Recognition of a HEAT repeat domain-containing protein by a nanobody

The target was a HEAT repeat domain-containing protein from Candidatus Yanofskybacteria, possibly a single domain of it.

Target sequence: MTTPERISQKSKIGNEIPLTDRNLIQSELIKEFCRIMEISDPQEMQVCAIDWIGKYADNIDQLDTHLTKEYLRLVESGASQELRLNALKKIQNQLAELDKLYG

Starting nanobody, numbered sequentially along the chain: QVQLVESGGGLVQPGGSLRLSCAASGIISDIISMGWYRQAPGKQRELVARSLGEDYPIYADSVKGRFTISRDNDKSTVYLQMNSLKPEDTAVYYCNILLRNPRTGGYSSSWGQGTQVTVSS

Co-folded model of the target and the binder:
Amino acid sequence: MTTPERISQKSKIGNEIPLTDRNLIQSELIKEFCRIMEISDPQEMQVCAIDWIGKYADNIDQLDTHLTKEYLRLVESGASQELRLNALKKIQNQLAELDKLYG
Amino acid sequence: QVQLVESGGGLVQPGGSLRLSCAASGIISDIISMGWYRQAPGKQRELVARSLGEDYPIYADSVKGRFTISRDNDKSTVYLQMNSLKPEDTAVYYCNILLRNPRTGGYSSSWGQGTQVTVSS
């Protein structure tokens, strides 16, 4: 499955939804990521994180795609749990800063 | 309340093929993604492939070009077509599904019991 439809949906969301509604949608997506990071089982947490990043990260305005690509690259290469967790924490930190702009 | 039934494992020679299946049953309206993981003796369980619906499968580098994940949403079933098998692919393969809890909106995953794949000459 290619990414054209997902990219098209992101563009339509960003272009057609009022800024206030868009901010609420993005803030809720960020809160979902924060809940995922609180899952106590690291394997389950990372199953959820992979899904969130693949589906929703491109819907977050100004999120640095280098951070999400780095995480996915670490996952695909079979990197250690420590490296994968550190990459997720970088994403979490940036999302927290971005949520201040949307809230 | 969701049960996973895995099948399709077995013993094959190097270069051979297998197709794994994992059918989810029970309360399945909240399944949002499905994938395959594997665990060899003495090693940590690792991602093999994950289907995020139709848009973006994710594969471990070690299986890219050889394995294909596919999904039949009507049957709540995920498949793993495994071609050009190598001894390094020997492992127990686990199906995983991601669920959304309808009461809380939270996420959790459910694991199958595993199916053995052995690649040996």

All structures and outcomes described here were predicted by computation, and none was measured.

1. The predicted affinity with Y56R declined from that of the starting design. The binder's Y56, in CDR2, had made no lasting contact with the target, yet with arginine in its place the complex could not be modelled with confidence. No lost side-chain contact accounted for this, and the starting design was retained.

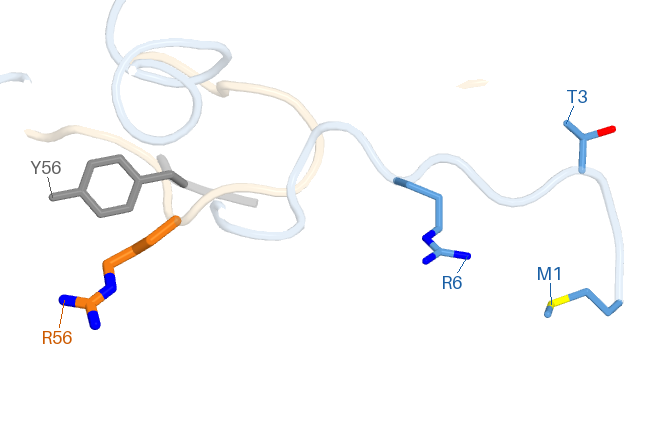
Y56R near target M1, T3 and R6, with the old side chain in gray, the new one in orange and target residues in blue. Dashes in these pictures mark polar contacts in a single prediction; the description keeps to bonds found in a majority of the models.

2. The R50K candidate was predicted to bind the target far worse than the starting design. The binder's R50, also in CDR2, had only grazed target V47 and I50, and the lysine version had no reliable docking position. Since lysine preserves the positive charge, the result suggested a role for arginine's longer reach or flat guanidinium group.

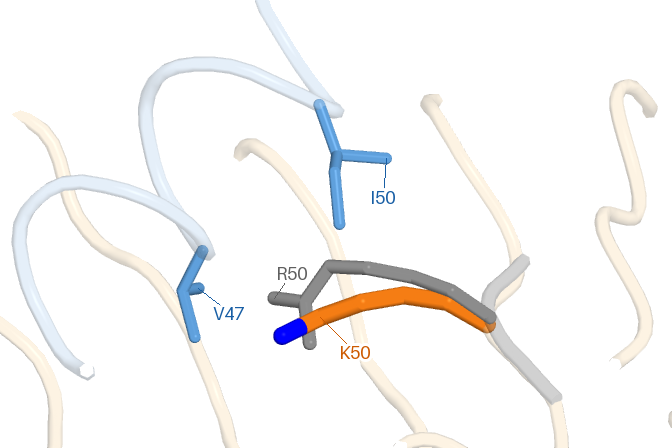
R50K beside target V47 and I50, with the candidate superimposed on the earlier design's pose.

3. Modelling of R50L indicated greatly impaired binding to the target. Leucine might have seemed a natural partner for the hydrophobic target residues V47 and I50, but no dependable arrangement of the complex emerged. Neither charge alone nor hydrophobicity alone appeared to replace arginine, and the starting design stood.

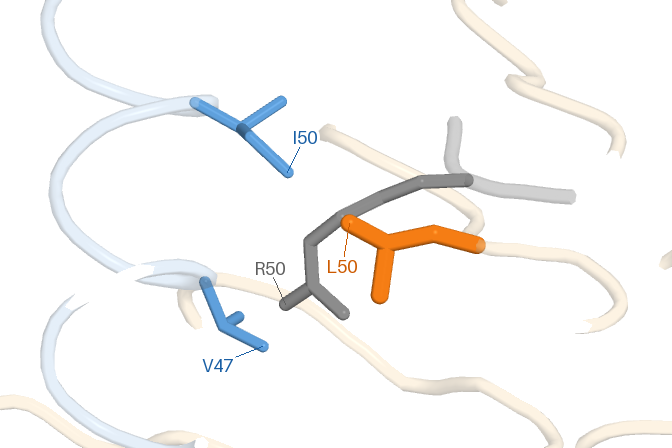
R50L beside target V47 and I50.

4. Under Y59S, predicted binding to the target was improved. This CDR2 position made only glancing contact with target E76 as either tyrosine or serine. The differences lay elsewhere: the binder's I58 settled against target E76 and its framework W111 gained a hydrogen bond to target E44, while its L52 left target G54. Removing the bulky ring may have let the neighbouring backbone sit more comfortably. The candidate became the best design so far.

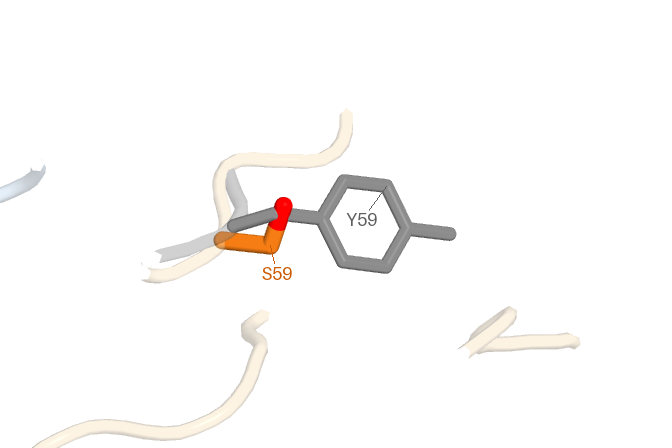
Y59S, with no target residue close enough to be drawn.

5. The predicted affinity with S109N fell below that of the best design so far. The binder's S109, in CDR3, had formed a hydrogen bond with target E44. Asparagine kept no regular contact with the target, and the binder shifted its pose. Although an amide can also donate a hydrogen bond, it is larger than a hydroxyl and probably did not suit the spacing. Serine was kept.

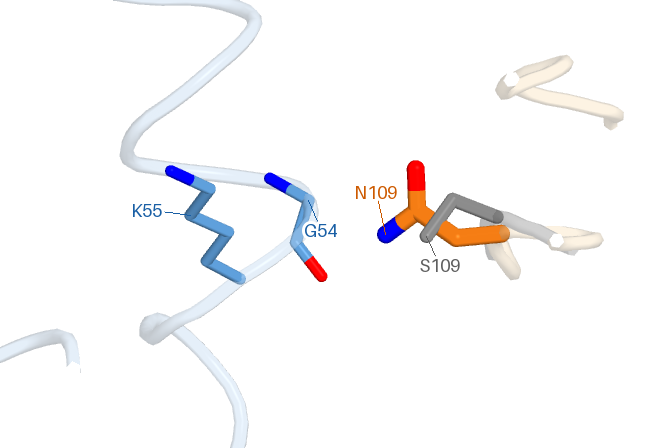
S109N with target G54 and K55, the previous binder being superimposed on the new pose.

6. The R50L candidate, made this time on the Y59S background, was again predicted to bind far worse. The binder's arginine had merely brushed target V47, and with leucine its placement on the target became uncertain. So slight a contact did not explain the penalty. Arginine may have supported the binder's own structure, and it was retained.

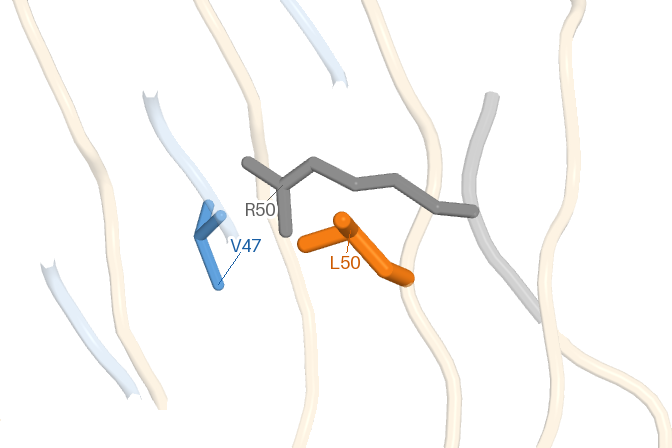
R50L beside target V47.

7. Modelling of S109L indicated impaired binding relative to the best design so far. Leucine exchanged the hydrogen bond to target E44 for packing against target E44 and V47, and the pose moved. The binder's L98 reached target C48 and its Y107 reached target I36, but its R100 came near the like-charged target R35, and its W111 lost the hydrogen bond to target E44 and the contact with target V47. The added packing apparently did not repay these costs, and the mutation was dropped.

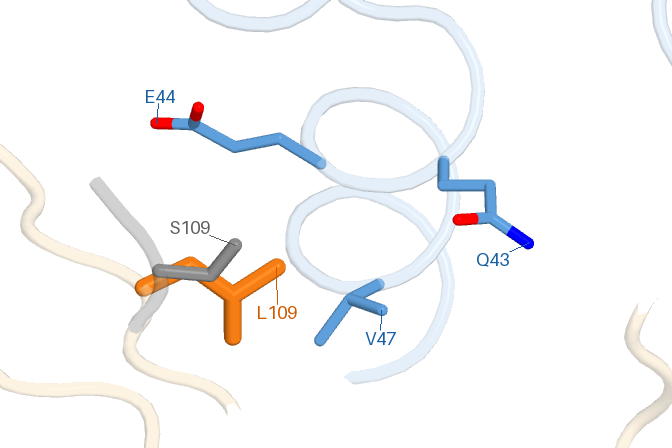
S109L beside target Q43, E44 and V47.

8. Under S109A, predicted binding to the target was impaired. Alanine rested against target E44 but could not hydrogen-bond through its side chain. The binder's W111 also lost its bond to that glutamate, while its L98 gained contact with target C48. Because this mutation only removed the hydroxyl, it suggested that small size was insufficient and that the target's carboxylate needed a well-placed donor. Serine stayed.

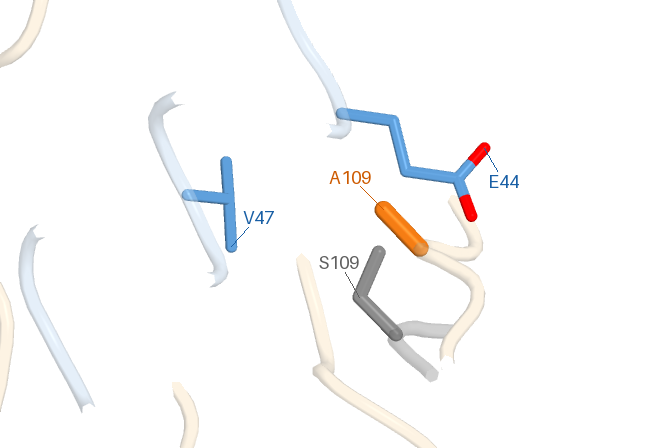
S109A beside target E44 and V47.

9. The predicted affinity with D55G improved on the best design so far. Neither aspartate nor glycine at this CDR2 position had a persistent target contact. Nearby, the binder's L52 came to lie against target G54 and K55, while its Y37, R45 and I58 lost contact with target V47, Q43 and E76, respectively. The contacts gave no clear explanation, although glycine's backbone freedom or the removal of a negative charge may have helped the loop settle. D55G was carried forward with Y59S.

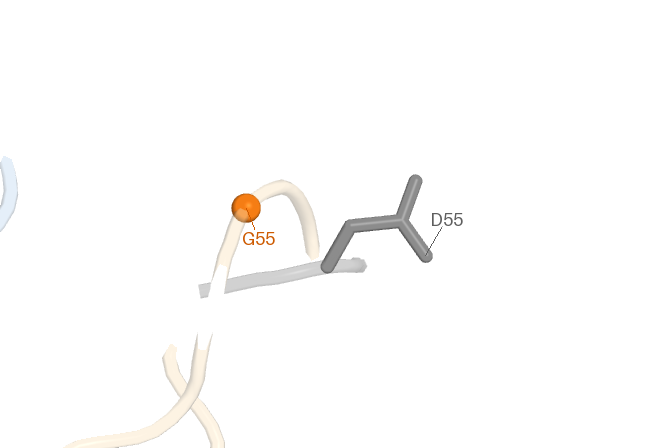
D55G, with no target residue near enough to appear.

10. The L98K candidate was predicted to bind far worse than the best design so far. The binder's L98, in CDR3, had lain against target D51. Lysine could in principle have formed a salt bridge there, but no trustworthy complex was obtained. A long, charged side chain may have been difficult to accommodate between the two proteins, and the mutation was discarded.

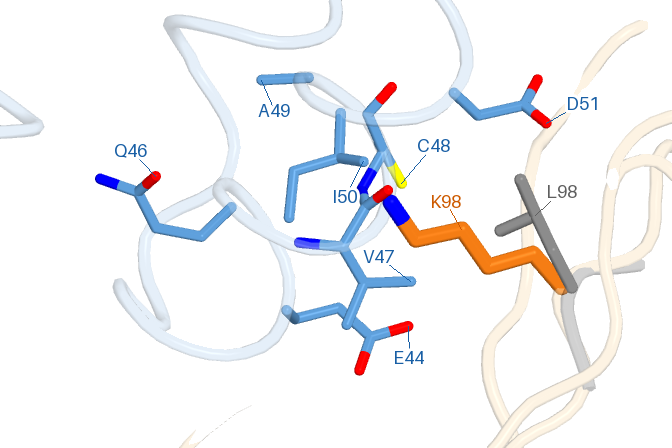
L98K near target E44, V47, C48, I50 and D51, with the candidate overlaid on the earlier design's pose.

11. Modelling of L98P indicated improved binding to the target. Proline preserved the contact with target D51. The binder's S33 gained a hydrogen bond to target K55, and its framework Y37 and R45 returned to target V47 and Q43. In exchange, target K55 lost its backbone hydrogen bond from the binder's I32 and its contact with the binder's L52, and the binder's D61 no longer pressed against target E76. The compact ring may have held CDR3 in a favorable shape. L98P joined Y59S and D55G in the best design so far.

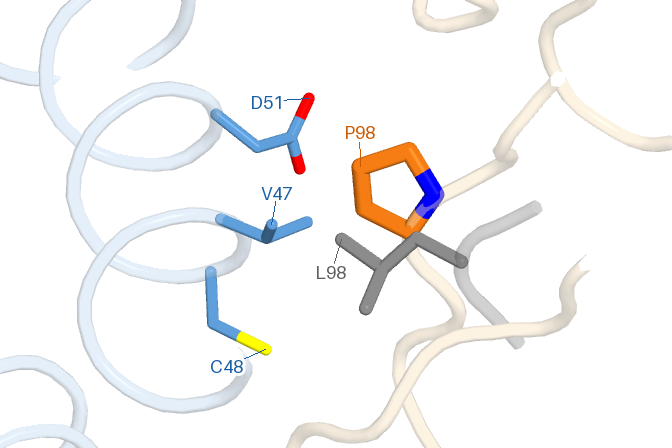
L98P beside target V47, C48 and D51.

12. Under P98I, predicted binding to the target was greatly impaired. Isoleucine touched target V47 as well as D51, and the binder's I58 reached target L72. However, the binder's S33 lost its hydrogen bond to target K55, and its L47 and R50 separated from target V75 and I50. The branched side chain seemed to gain local contact at the expense of the wider fit, and proline was kept.

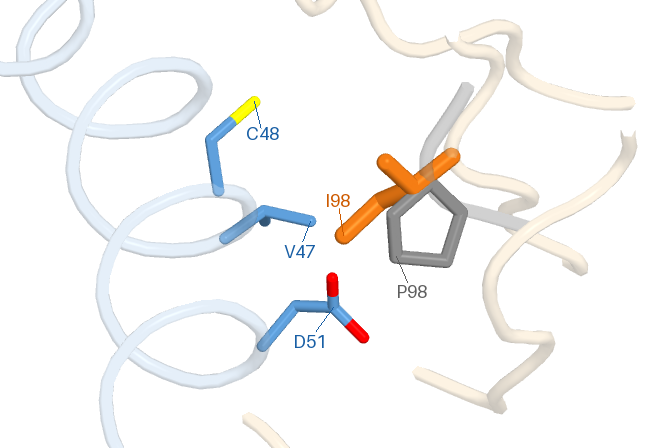
P98I beside target V47, C48 and D51.

13. The predicted affinity with S59Y, which restored the original residue, declined sharply from the best design so far. By this stage the binder's S59 formed a backbone hydrogen bond with target E76, whereas tyrosine only skimmed that residue and the pose shifted. The binder's I32 gained contact with target K55, but its S33 lost the hydrogen bond to that lysine, and its L52 and Y107 left target G54 and D51. In agreement with the fourth candidate, the smaller residue appeared to allow better seating, and it was retained.

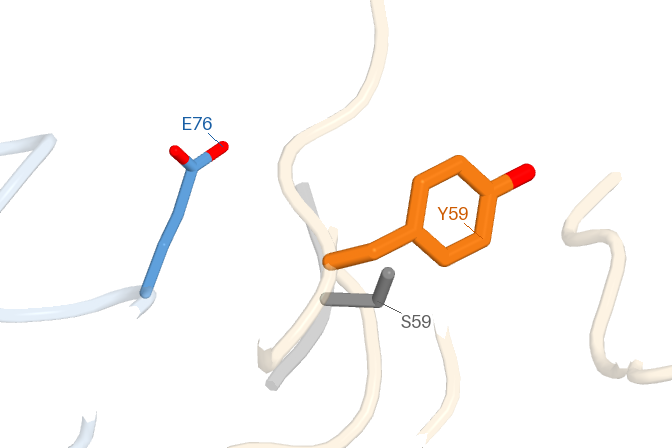
S59Y beside target E76.

14. The S33D candidate was predicted to bind the target far worse. The binder's S33, in CDR1, had hydrogen-bonded to target D51 and K55, and the aspartate version could not be placed with confidence. A hydroxyl can both donate and accept hydrogen bonds, which suits a site between an acid and a base. Aspartate might have attracted the target's lysine but probably repelled its D51. Serine remained.

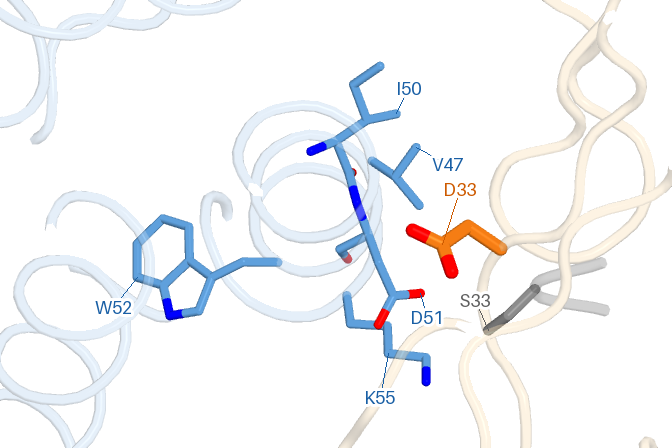
S33D near target V47, I50, D51, W52 and K55, with the candidate superimposed on the earlier design's pose.

15. Modelling of R100Y indicated impaired binding relative to the best design so far. The binder's R100, in CDR3, had lain along target E32 and formed a salt bridge with it, while the neutral tyrosine scarcely reached it. The binder's S33 also lost its hydrogen bond to target K55, and its Y107 left target D51. The charge pair probably helped to anchor the loop, and arginine was kept.

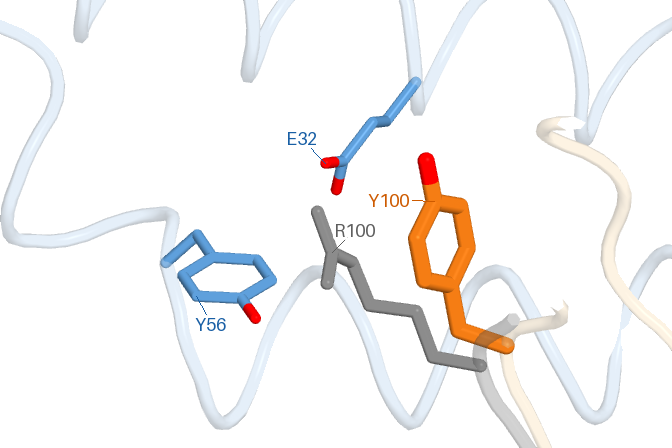
R100Y beside target E32 and Y56.

16. Under P98S, predicted binding to the target was severely impaired. Serine formed a hydrogen bond with target D51, the binder's R45 gained a backbone hydrogen bond to target Q43, and its I58 and Y107 met target I50 and E32. Against this, the binder lost the S33 bond to target K55, the R50 contact with target I50 and the R100 salt bridge to target E32. With leucine, lysine, isoleucine and serine all faring less well, proline's particular shape and backbone restraint were the likeliest reasons for its advantage. It stayed in place.

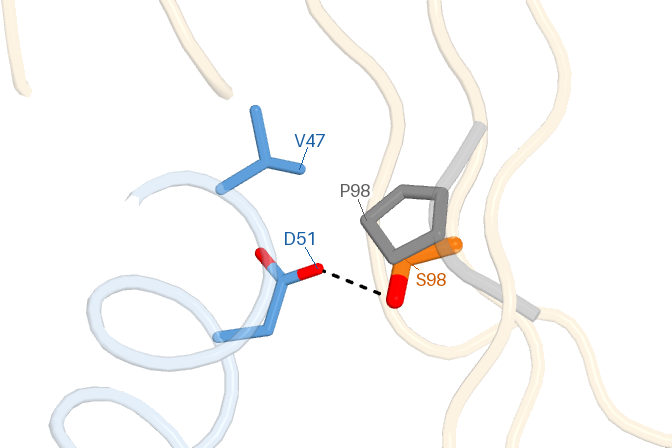
P98S beside target V47 and D51.

17. The predicted affinity with P102R dropped far below that of the best design so far. The binder's P102, in CDR3, had no sustained contact with the target, yet arginine left the complex without a well-defined pose. The contacts did not explain this, although proline may have maintained a turn that positioned the rest of the loop. The mutation was not adopted.

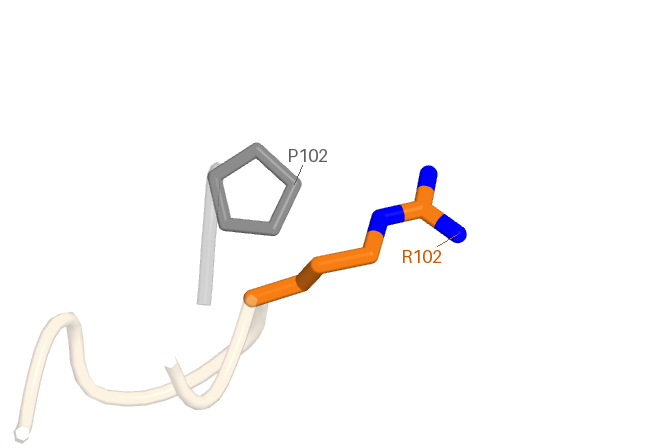
P102R, with the candidate overlaid on the earlier design's pose and no target residue within drawing range.

18. The Y107L candidate was predicted to bind far worse than the best design so far. The binder's Y107, in CDR3, had spread across target I36, C48 and D51, and the leucine version yielded no reliable complex. Leucine is hydrophobic but shorter and lacks a flat aromatic face, so it probably could not cover the same surface. Tyrosine was retained.

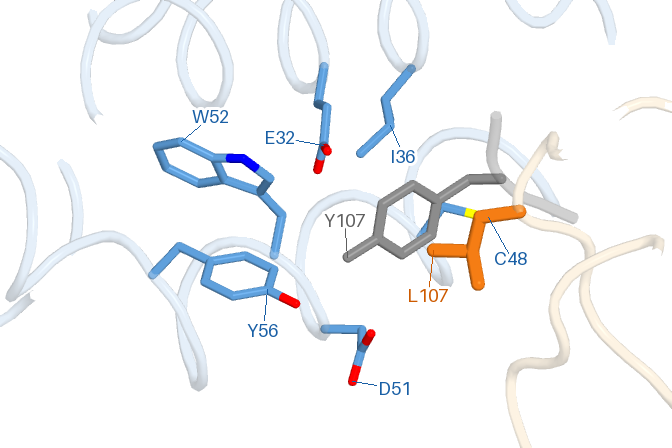
Y107L near target E32, I36, C48, D51, W52 and Y56, with the candidate superimposed on the earlier design's pose.

19. Modelling of S109N, now on the background of Y59S, D55G and L98P, indicated greatly impaired binding. The binder's serine had still been hydrogen-bonded to target E44, and with asparagine no docking position could be assigned confidently. This reinforced the inference that the site called for both small size and a hydroxyl, and the mutation was set aside.

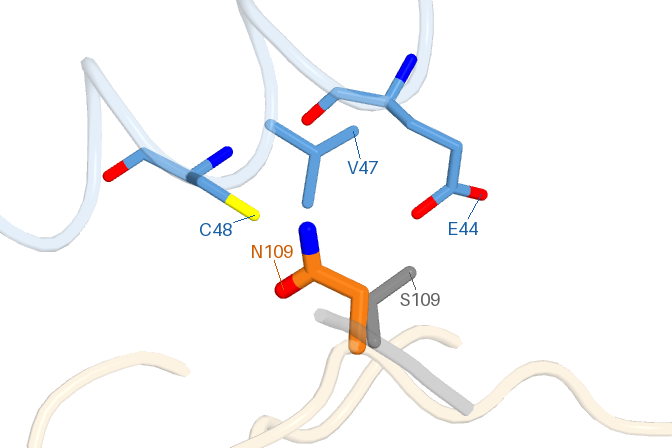
S109N near target E44, V47 and C48, with the candidate overlaid on the earlier design's pose.

The best design overall was the eleventh candidate, carrying D55G, Y59S and L98P. It was predicted to bind far better than the starting nanobody, and its interface was modelled with confidence.

Final sequence: QVQLVESGGGLVQPGGSLRLSCAASGIISDIISMGWYRQAPGKQRELVARSLGEGYPISADSVKGRFTISRDNDKSTVYLQMNSLKPEDTAVYYCNIPLRNPRTGGYSSSWGQGTQVTVSS

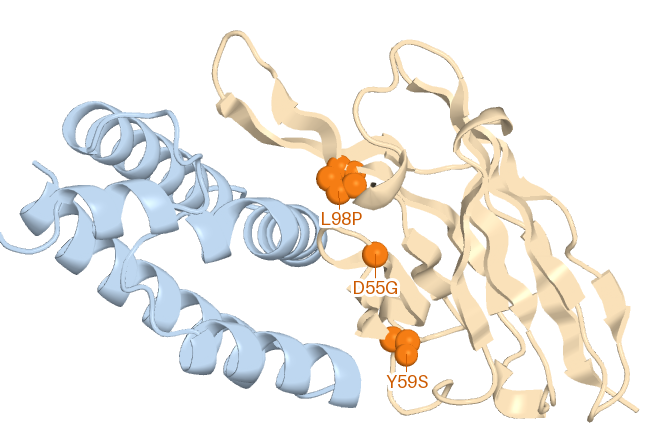
The final complex, with the target in pale blue, the binder in pale orange and the side chains that differ from the start as orange spheres.

On this largely helical target surface, the predictions favored closely matched polar partners: serine at binder position 33 for target D51 and K55, serine at 109 for target E44, and arginine at 100 for target E32. They also favored the aromatic ring of binder Y107 across target I36, C48 and D51, and proline at 98 against target D51. In CDR2, they preferred arginine at 50 beside target I50, glycine at 55, and serine at 59, whose backbone bonded to target E76.

Other binder residues supported the modelled interface but were never varied. Framework Y37, R45 and W111 covered target V47 and Q43, with W111 also bonding to target E44. The binder's L47, L52 and I58 supplied hydrophobic contact around target G54, L72, V75 and E76, while its D61 and K64 formed salt bridges with target R73 and E76, respectively, each also lying near a like charge.

The predictions argued against an acid at binder position 33, a bulky ring at 59, removal of the charge at 100, leucine at 107, and any of the replacements tried at 50, 109 or the proline at 98. They also disfavored arginine in place of binder Y56 or P102, although neither touched the target consistently. Overall, they favored small or conformationally restrained residues that let the existing contacts form together, over side chains that gained a local contact and disturbed the rest.